Designing a minibinder for a Desulfotruncus universal stress protein

The target, a nucleotide-binding universal stress protein of the UspA family: MKILIPIDGSEYSTRAVCFAAGLLKKCCDMEAVLLSVTYPFKESNAGSILENARKSFGENSARVRELILEGEPAESIIKYAKENEIELVIMGRRGLGTIKGMMLGSVSYKVLSGVNIPVTIVK

The starting binder, 88 residues long: MSLEENEEVKEYFSKFLKLVELQFKEFAENGDSEDEVIVAPQVPAKLKDDGKEKPFLVLMVAVLSGDGLKVSIYLEDKDGNEREIELN

Computed backbone of the complex, before any changes:
Amino acid sequence: MKILIPIDGSEYSTRAVCFAAGLLKKCCDMEAVLLSVTYPFKESNAGSILENARKSFGENSARVRELILEGEPAESIIKYAKENEIELVIMGRRGLGTIKGMMLGSVSYKVLSGVNIPVTIVK
Amino acid sequence: MSLEENEEVKEYFSKFLKLVELQFKEFAENGDSEDEVIVAPQVPAKLKDDGKEKPFLVLMVAVLSGDGLKVSIYLEDKDGNEREIELN
């Protein structure tokens, strides 16, 4: 099972990473992709963010890949998930939006609307 | 309405629940005070309602909290009217 974890270095994305690390510990067939999306022409610390997030996986880090994409966050997440056999997206709740009475971030809301796989929102 | 009579909905629900169970196991063991929400992709289905087959959009949502696991099914008809069916 391959899971996608978008990260931005916030405490919300850190909680999502910690939850995903626990899942990998329980399921040896699970693989994770840590994805940082950066805007064009902006200074970025994506490499440092990804390296710190990978540490949460400890001995399971061999099943964790890091990826940096350039573009609009929601579009980049949706495209990657569709093209790379992702079966679950795990993300933080940063931002505002509502679905079925639940508050969602604008990126999370767009991802939910654009993918054909389950999405876990870690609060 | 009879969700049990639709094989596509039954398979969709079964796959979602297996994933929810795995995630609830991790949630319960690591005891965070914050809730987690698992949202399935919305799928179209034709379901019997008042003896007539009608199109719906089906959405399944699971909430993991300190109070346990809550699973809900939301049905949206062609006019945008929603129903919630809470499981358990």

The site spans a target helix bearing Phe19, Leu23 and Lys26, the target's last strand and its flanks from Asn116 to Lys123, and a stretch around Lys100 and Met102. The binder lays its first helix against the target helix and pairs its first strand with the target's last. All structures and outcomes here are computed, not measured. Each mutant makes one swap in the parent, the best design up to that point.

1. Could swapping the binder's Gln23 to Leu boost affinity for the target? No, it is predicted to reduce binding sharply. Gln23, in the first helix, rests against target Phe19, Leu23 and Thr120 and hydrogen bonds to Thr120. Leucine cannot make that bond, which may be the trouble, though the mutant yields no reliable bound structure to inspect. The parent stays.

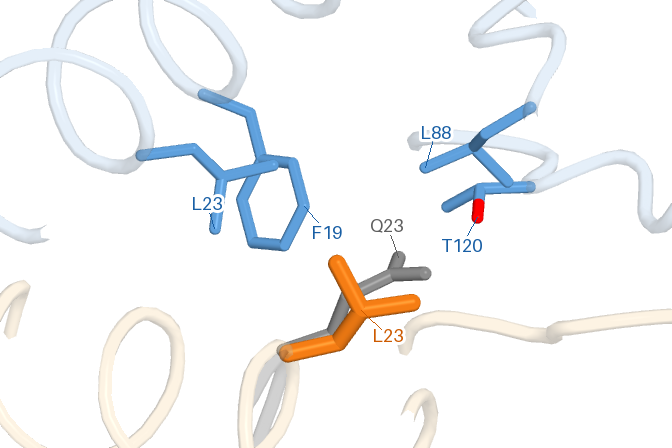
Gln23 to Leu near target Phe19, Leu23, Leu88 and Thr120, with the old side chain gray, the new one orange and target residues blue. Dashes in these pictures mark polar contacts in a single prediction; the text goes by what most predictions agree on, which may be fewer bonds.

2. Is complex formation favoured or disfavoured by the binder swap Tyr74 to Phe? Neither; it is predicted to be about unaffected. Either ring, on the third strand, lies against target Lys100, so the hydroxyl appears dispensable. Binder Val39 also picks up target Met102, to no evident benefit. Tyr74 is retained.

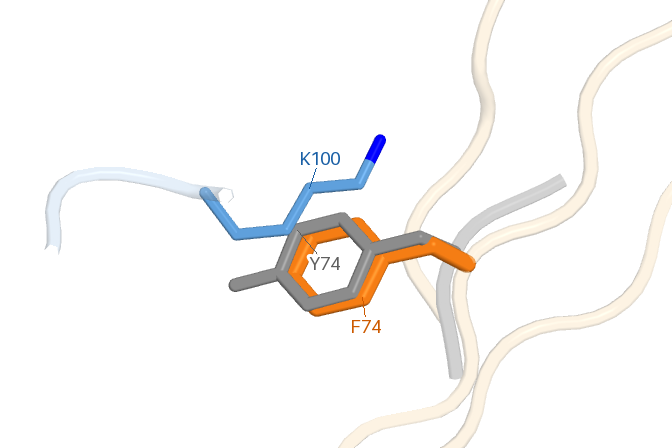
Tyr74 to Phe beside target Lys100.

3. True or false: with Asp35 to Ser, the binder no longer binds as well as the parent? False; it is predicted to bind better. This loop residue keeps its backbone hydrogen bond to target Lys123 but stops packing against it, while binder Glu34 gains a backbone bond to the same lysine. A small, neutral side chain may let the loop settle along the end of the target strand. This mutant becomes the parent.

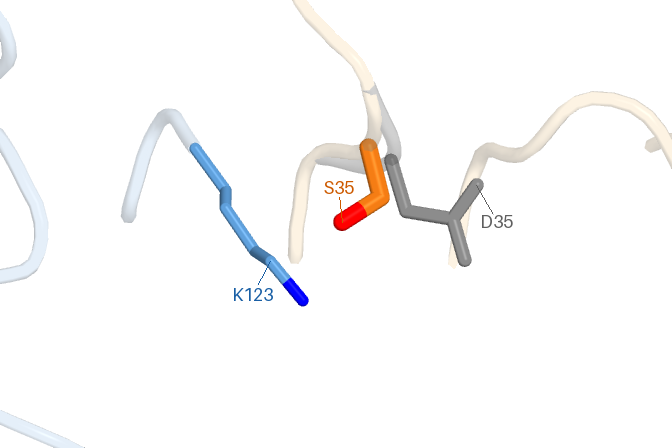
Asp35 to Ser beside target Lys123.

4. Does the binder swap Ser35 to Pro weaken or strengthen binding? It weakens it, by prediction. The backbone bond from this position to target Lys123 disappears, and the proline touches target Phe19 instead. Binder Glu36 also leaves target Phe19 and Val122. Proline restricts the backbone and has no amide hydrogen to donate, so it probably suits this pairing poorly. Ser35 stays.

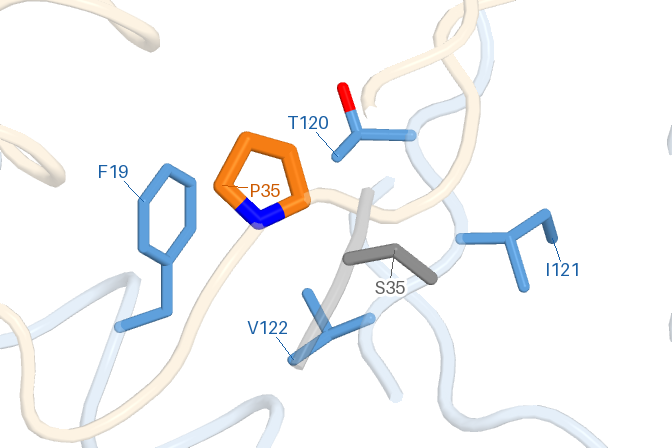
Ser35 to Pro, with the old binder laid onto the new pose, near target Phe19, Thr120, Ile121 and Val122.

5. What is the expected outcome of swapping the binder's Glu26 to Lys? Binding is likely far poorer than the parent's. Glu26, in the first helix, lies against target Phe19, Gly22 and Leu23 and forms a salt bridge with target Lys26. No convincing bound arrangement emerges for the mutant, plausibly because the swap turns that attraction into repulsion between positive charges. It is discarded.

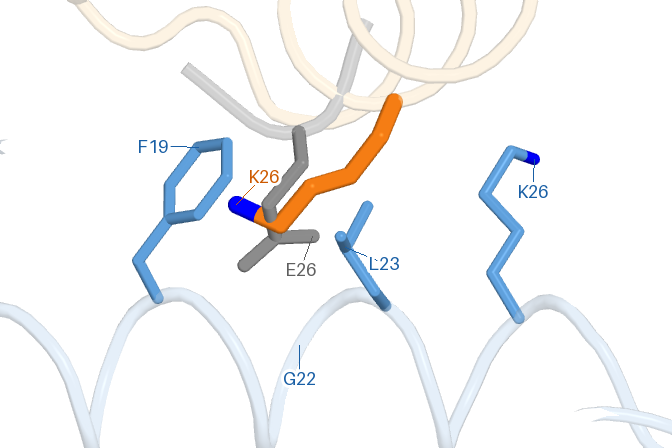
Glu26 to Lys near target Phe19, Gly22, Leu23 and Lys26.

6. Could the binder swap Ile38 to Met raise affinity? No, it likely lowers it. In the parent, this first-strand isoleucine only grazes target Val119 and Thr120. Methionine reaches target Met102 and Ile121 and makes a backbone hydrogen bond to Ile121. These added contacts do not explain the decline, and they show that touching more of the target is no guarantee of a gain. Ile38 remains.

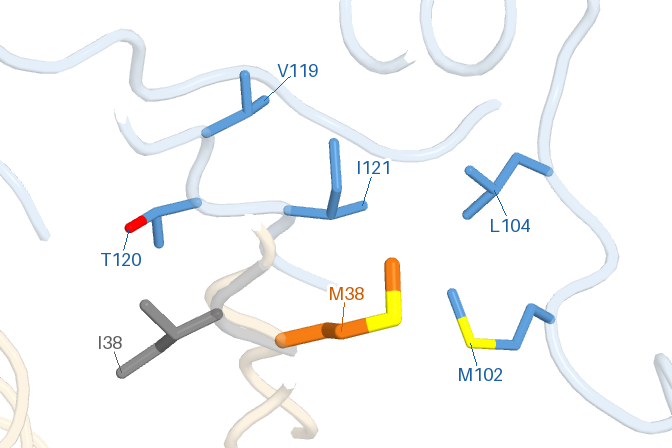
Ile38 to Met near target Met102, Leu104, Val119, Thr120 and Ile121.

7. Is the complex favoured or disfavoured by the binder swap Ser33 to Lys? Disfavoured, in the prediction. The loop serine just brushes target Val122 and Lys123, and the lysine finds no lasting partner. The binder shifts, and the backbone bonding to target Lys123 passes from binder Glu34 and Ser35 to Glu36. A positive charge may be unwelcome near that lysine, but the contacts leave the cause open. The parent is unchanged.

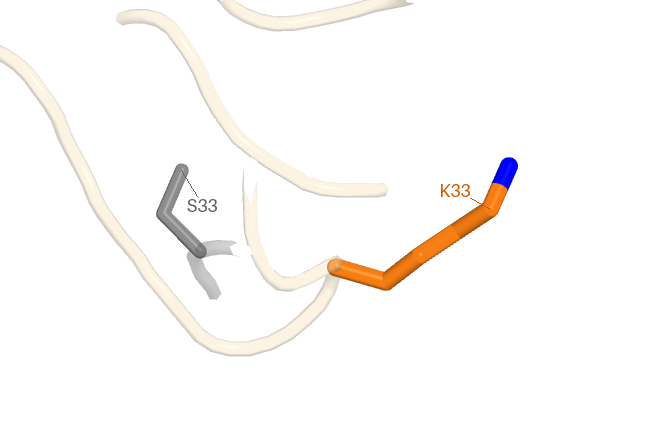
Ser33 to Lys, with the old binder laid onto the new pose and no target residue close enough to be drawn.

8. True or false: with Val39 to Thr, the binder loses some of its hold on the target? False; it is expected to bind about as well. Both residues pack against target Leu112 and make a backbone hydrogen bond to target Val119. Threonine shares valine's branched, strand-friendly shape, which seems to matter more here than being fully nonpolar. With nothing gained, Val39 is kept.

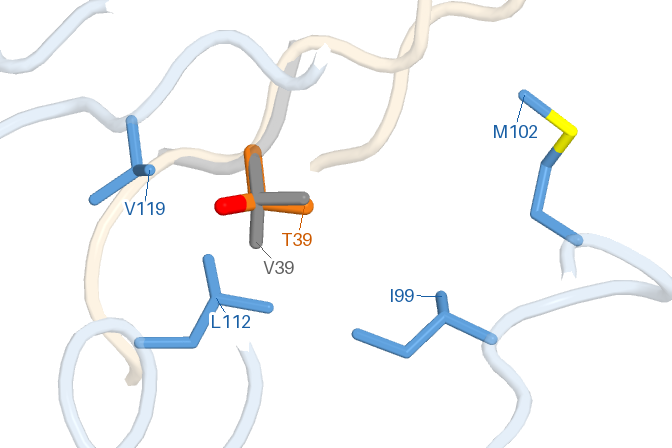
Val39 to Thr near target Ile99, Met102, Leu112 and Val119.

9. Does the binder swap Tyr74 to Glu weaken or strengthen binding? It is predicted to weaken it. A salt bridge with target Lys100 might seem possible, but the glutamate makes no stable contact with the target, and binder Glu34 loses its backbone bond to target Lys123. Since phenylalanine serves as well as tyrosine, the useful feature is probably a ring for the lysine's hydrocarbon chain to lie against. Tyr74 stays.

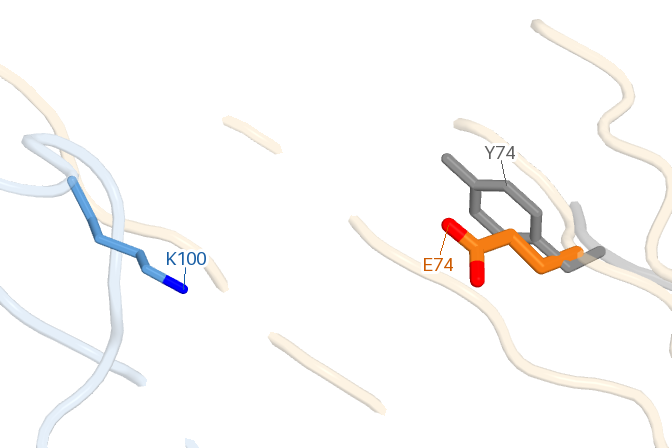
Tyr74 to Glu beside target Lys100.

10. How is the binder swap Gly31 to Tyr expected to compare with the parent? Binding is likely improved. The loop glycine has no persistent contact, whereas tyrosine packs against target Phe19 and hydrogen bonds to its backbone. The binder shifts: its Tyr12 bonds to the backbone of target Asn116, and its Glu36 takes over from Glu34 and Ser35 at target Lys123. That handover also occurs with Ser33 to Lys, so the new hold on Phe19 is a likelier source of the gain. This mutant is the new parent.

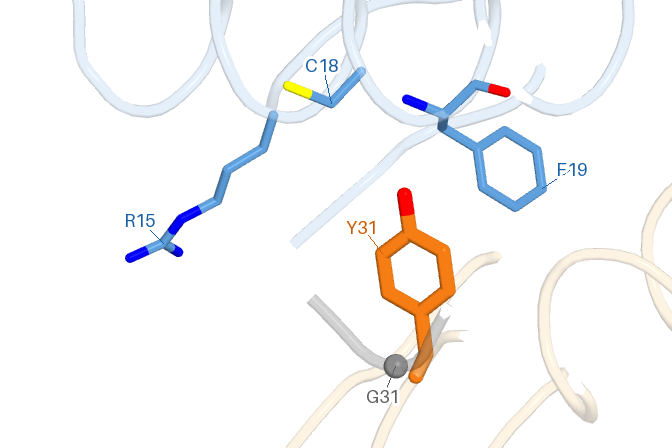
Gly31 to Tyr near target Arg15, Cys18 and Phe19.

11. Could the binder swap Gln23 to Phe boost affinity? No, it likely cuts binding severely. The ring keeps glutamine's contacts with target Phe19, Leu23 and Thr120 and adds target Leu88, but the hydrogen bond to Thr120 is gone. Farther off, binder Glu82 loses its salt bridge with target Lys100. Leucine and phenylalanine both fare badly here, suggesting that the polar bond matters despite the oily surroundings. Gln23 is retained.

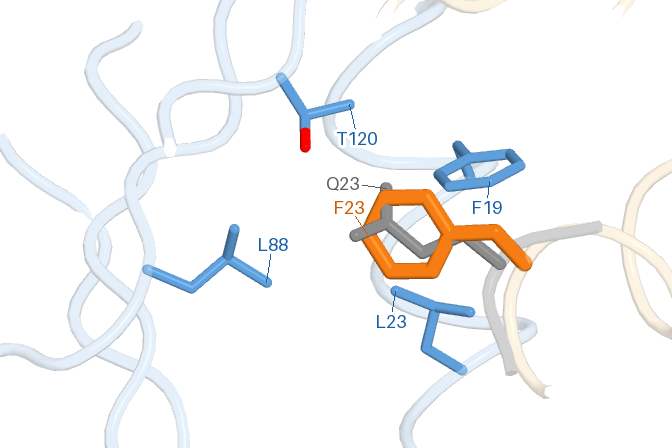
Gln23 to Phe near target Phe19, Leu23, Leu88 and Thr120.

12. Is association favoured or disfavoured by the binder swap Leu19 to Gln? It is predicted to be strongly disfavoured. From the first helix, the leucine sits against target Met1, Leu88 and Pro118, and glutamine holds on to Pro118 alone. Binder Tyr12 and Gln42 also lose their hydrogen bonds to target Asn116. A polar amide is probably a poor match for this hydrophobic patch. The swap is dropped.

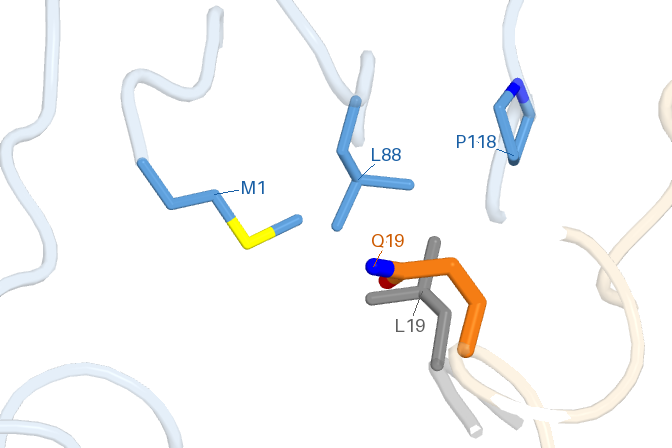
Leu19 to Gln near target Met1, Leu88 and Pro118.

13. True or false: with Pro41 to Leu, the binder binds less well than the parent? False; the prediction is that it binds better. In the parent, this first-strand proline touches only target Pro118, while leucine covers Asn116, Ile117 and Pro118. Binder Phe16 now meets target Pro118 and binder Ala40 meets target Leu112, although the hydrogen bonds from binder Tyr12 and Gln42 to target Asn116 are lost. Leucine's reach and freer backbone may seat the strand more snugly. This mutant takes over as parent.

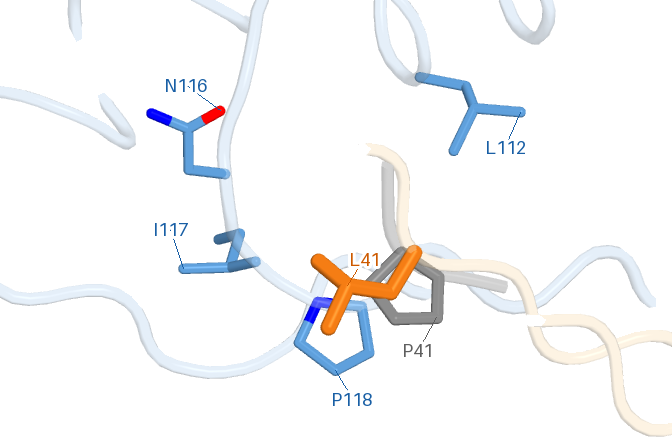
Pro41 to Leu near target Leu112, Asn116, Ile117 and Pro118.

14. Does the binder swap Ile38 to Tyr weaken or strengthen binding? Neither; predicted binding is about steady. Ile38 by now packs against target Met102 and makes a backbone bond to target Ile121. Tyrosine does both, and also touches target Gly101 and hydrogen bonds to its backbone, while binder Val39 loses contact with target Thr120. As with methionine, extra contacts here bring no gain. Ile38 is kept.

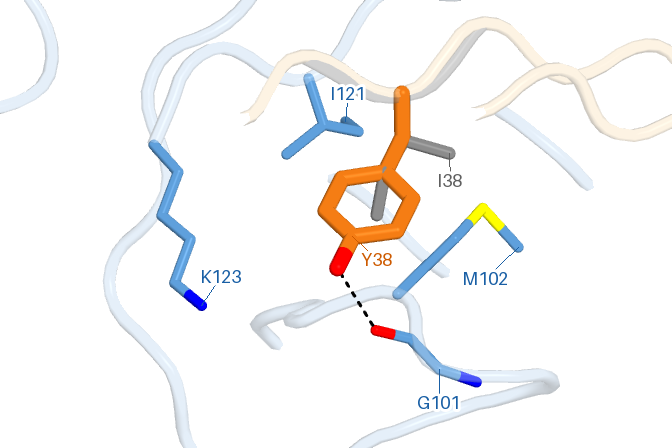
Ile38 to Tyr near target Gly101, Met102, Ile121 and Lys123.

15. What is expected of the binder swap Glu82 to Gln? Binding is likely comparable to the parent's. On the fourth strand, glutamate forms a salt bridge with target Lys100, and glutamine replaces it with a hydrogen bond and packing against the same lysine. A neutral polar partner seems to be enough. Glu82 stays.

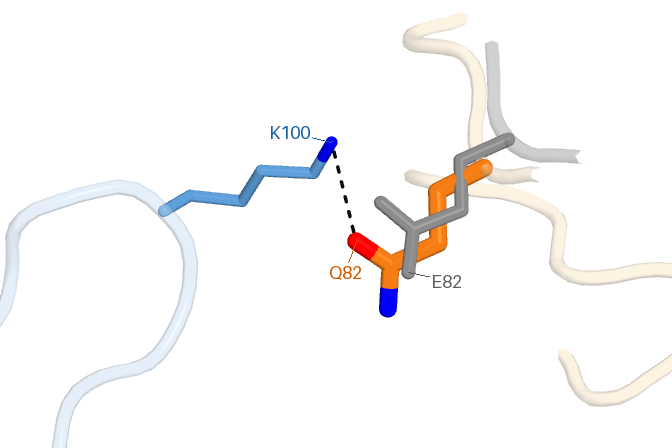
Glu82 to Gln beside target Lys100.

16. Could the binder swap Leu22 to Val improve affinity? No, binding likely stays level. This first-helix leucine barely reaches target Leu23, Lys26 and Met30, and valine makes similarly faint contact with target Leu23 and Cys27. The position seems too peripheral for a smaller side chain to matter. Leu22 remains.

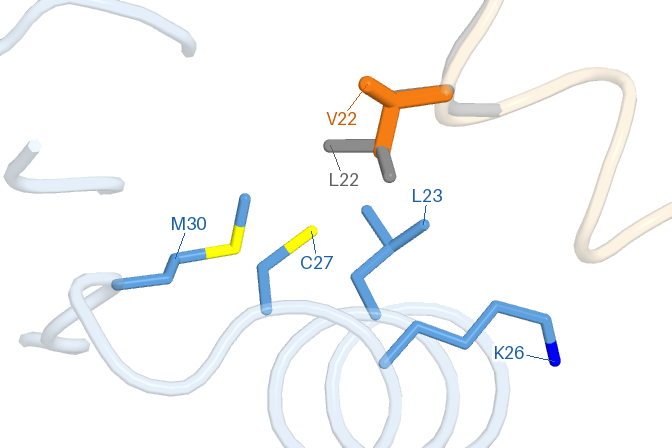
Leu22 to Val near target Leu23, Lys26, Cys27 and Met30.

The best design overall is mutant 13, which carries Gly31 to Tyr, Asp35 to Ser and Pro41 to Leu. It is predicted to bind far better than the starting binder, with a confidently modelled interface.

Its sequence: MSLEENEEVKEYFSKFLKLVELQFKEFAENYDSESEVIVALQVPAKLKDDGKEKPFLVLMVAVLSGDGLKVSIYLEDKDGNEREIELN

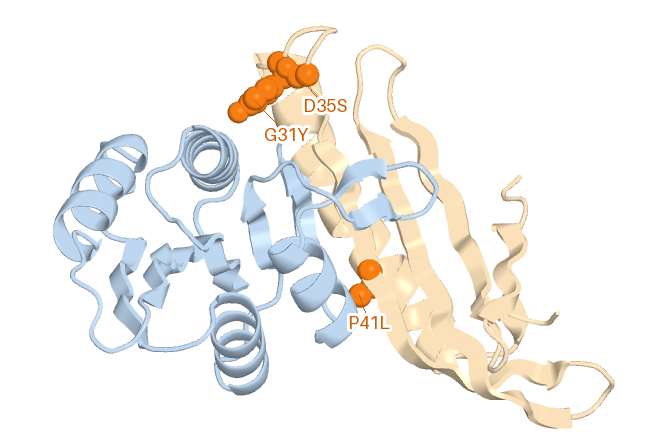
The whole final complex, with the target pale blue, the binder pale orange and the side chains that differ from the start as orange spheres.

So what does this target want from a binder? The predictions favour a first helix with a hydrophobic Leu19 against target Met1 and Pro118, a hydrogen-bonding Gln23 at target Thr120, and an acidic Glu26 facing target Lys26. The largest predicted losses come from making the first polar, the second hydrophobic or the third positive.

They also favour backbone pairing with the target's last strand, made in the final design by binder Glu36, Ile38 and Ala40 with target Lys123, Ile121 and Val119. Around that pairing, the preferred binder residues are an aromatic Tyr31 on target Phe19, a small Ser35 in the loop and a hydrophobic Leu41 over target Asn116 to Pro118. Near target Lys100, an aromatic ring suits binder position 74, and either glutamate or glutamine suits position 82.

Binder positions 22 and 39 tolerate the conservative swaps tried, and position 38 accepts tyrosine without benefit. The predictions argue against lysine at binder position 33, proline at 35, methionine at 38 and glutamate at 74.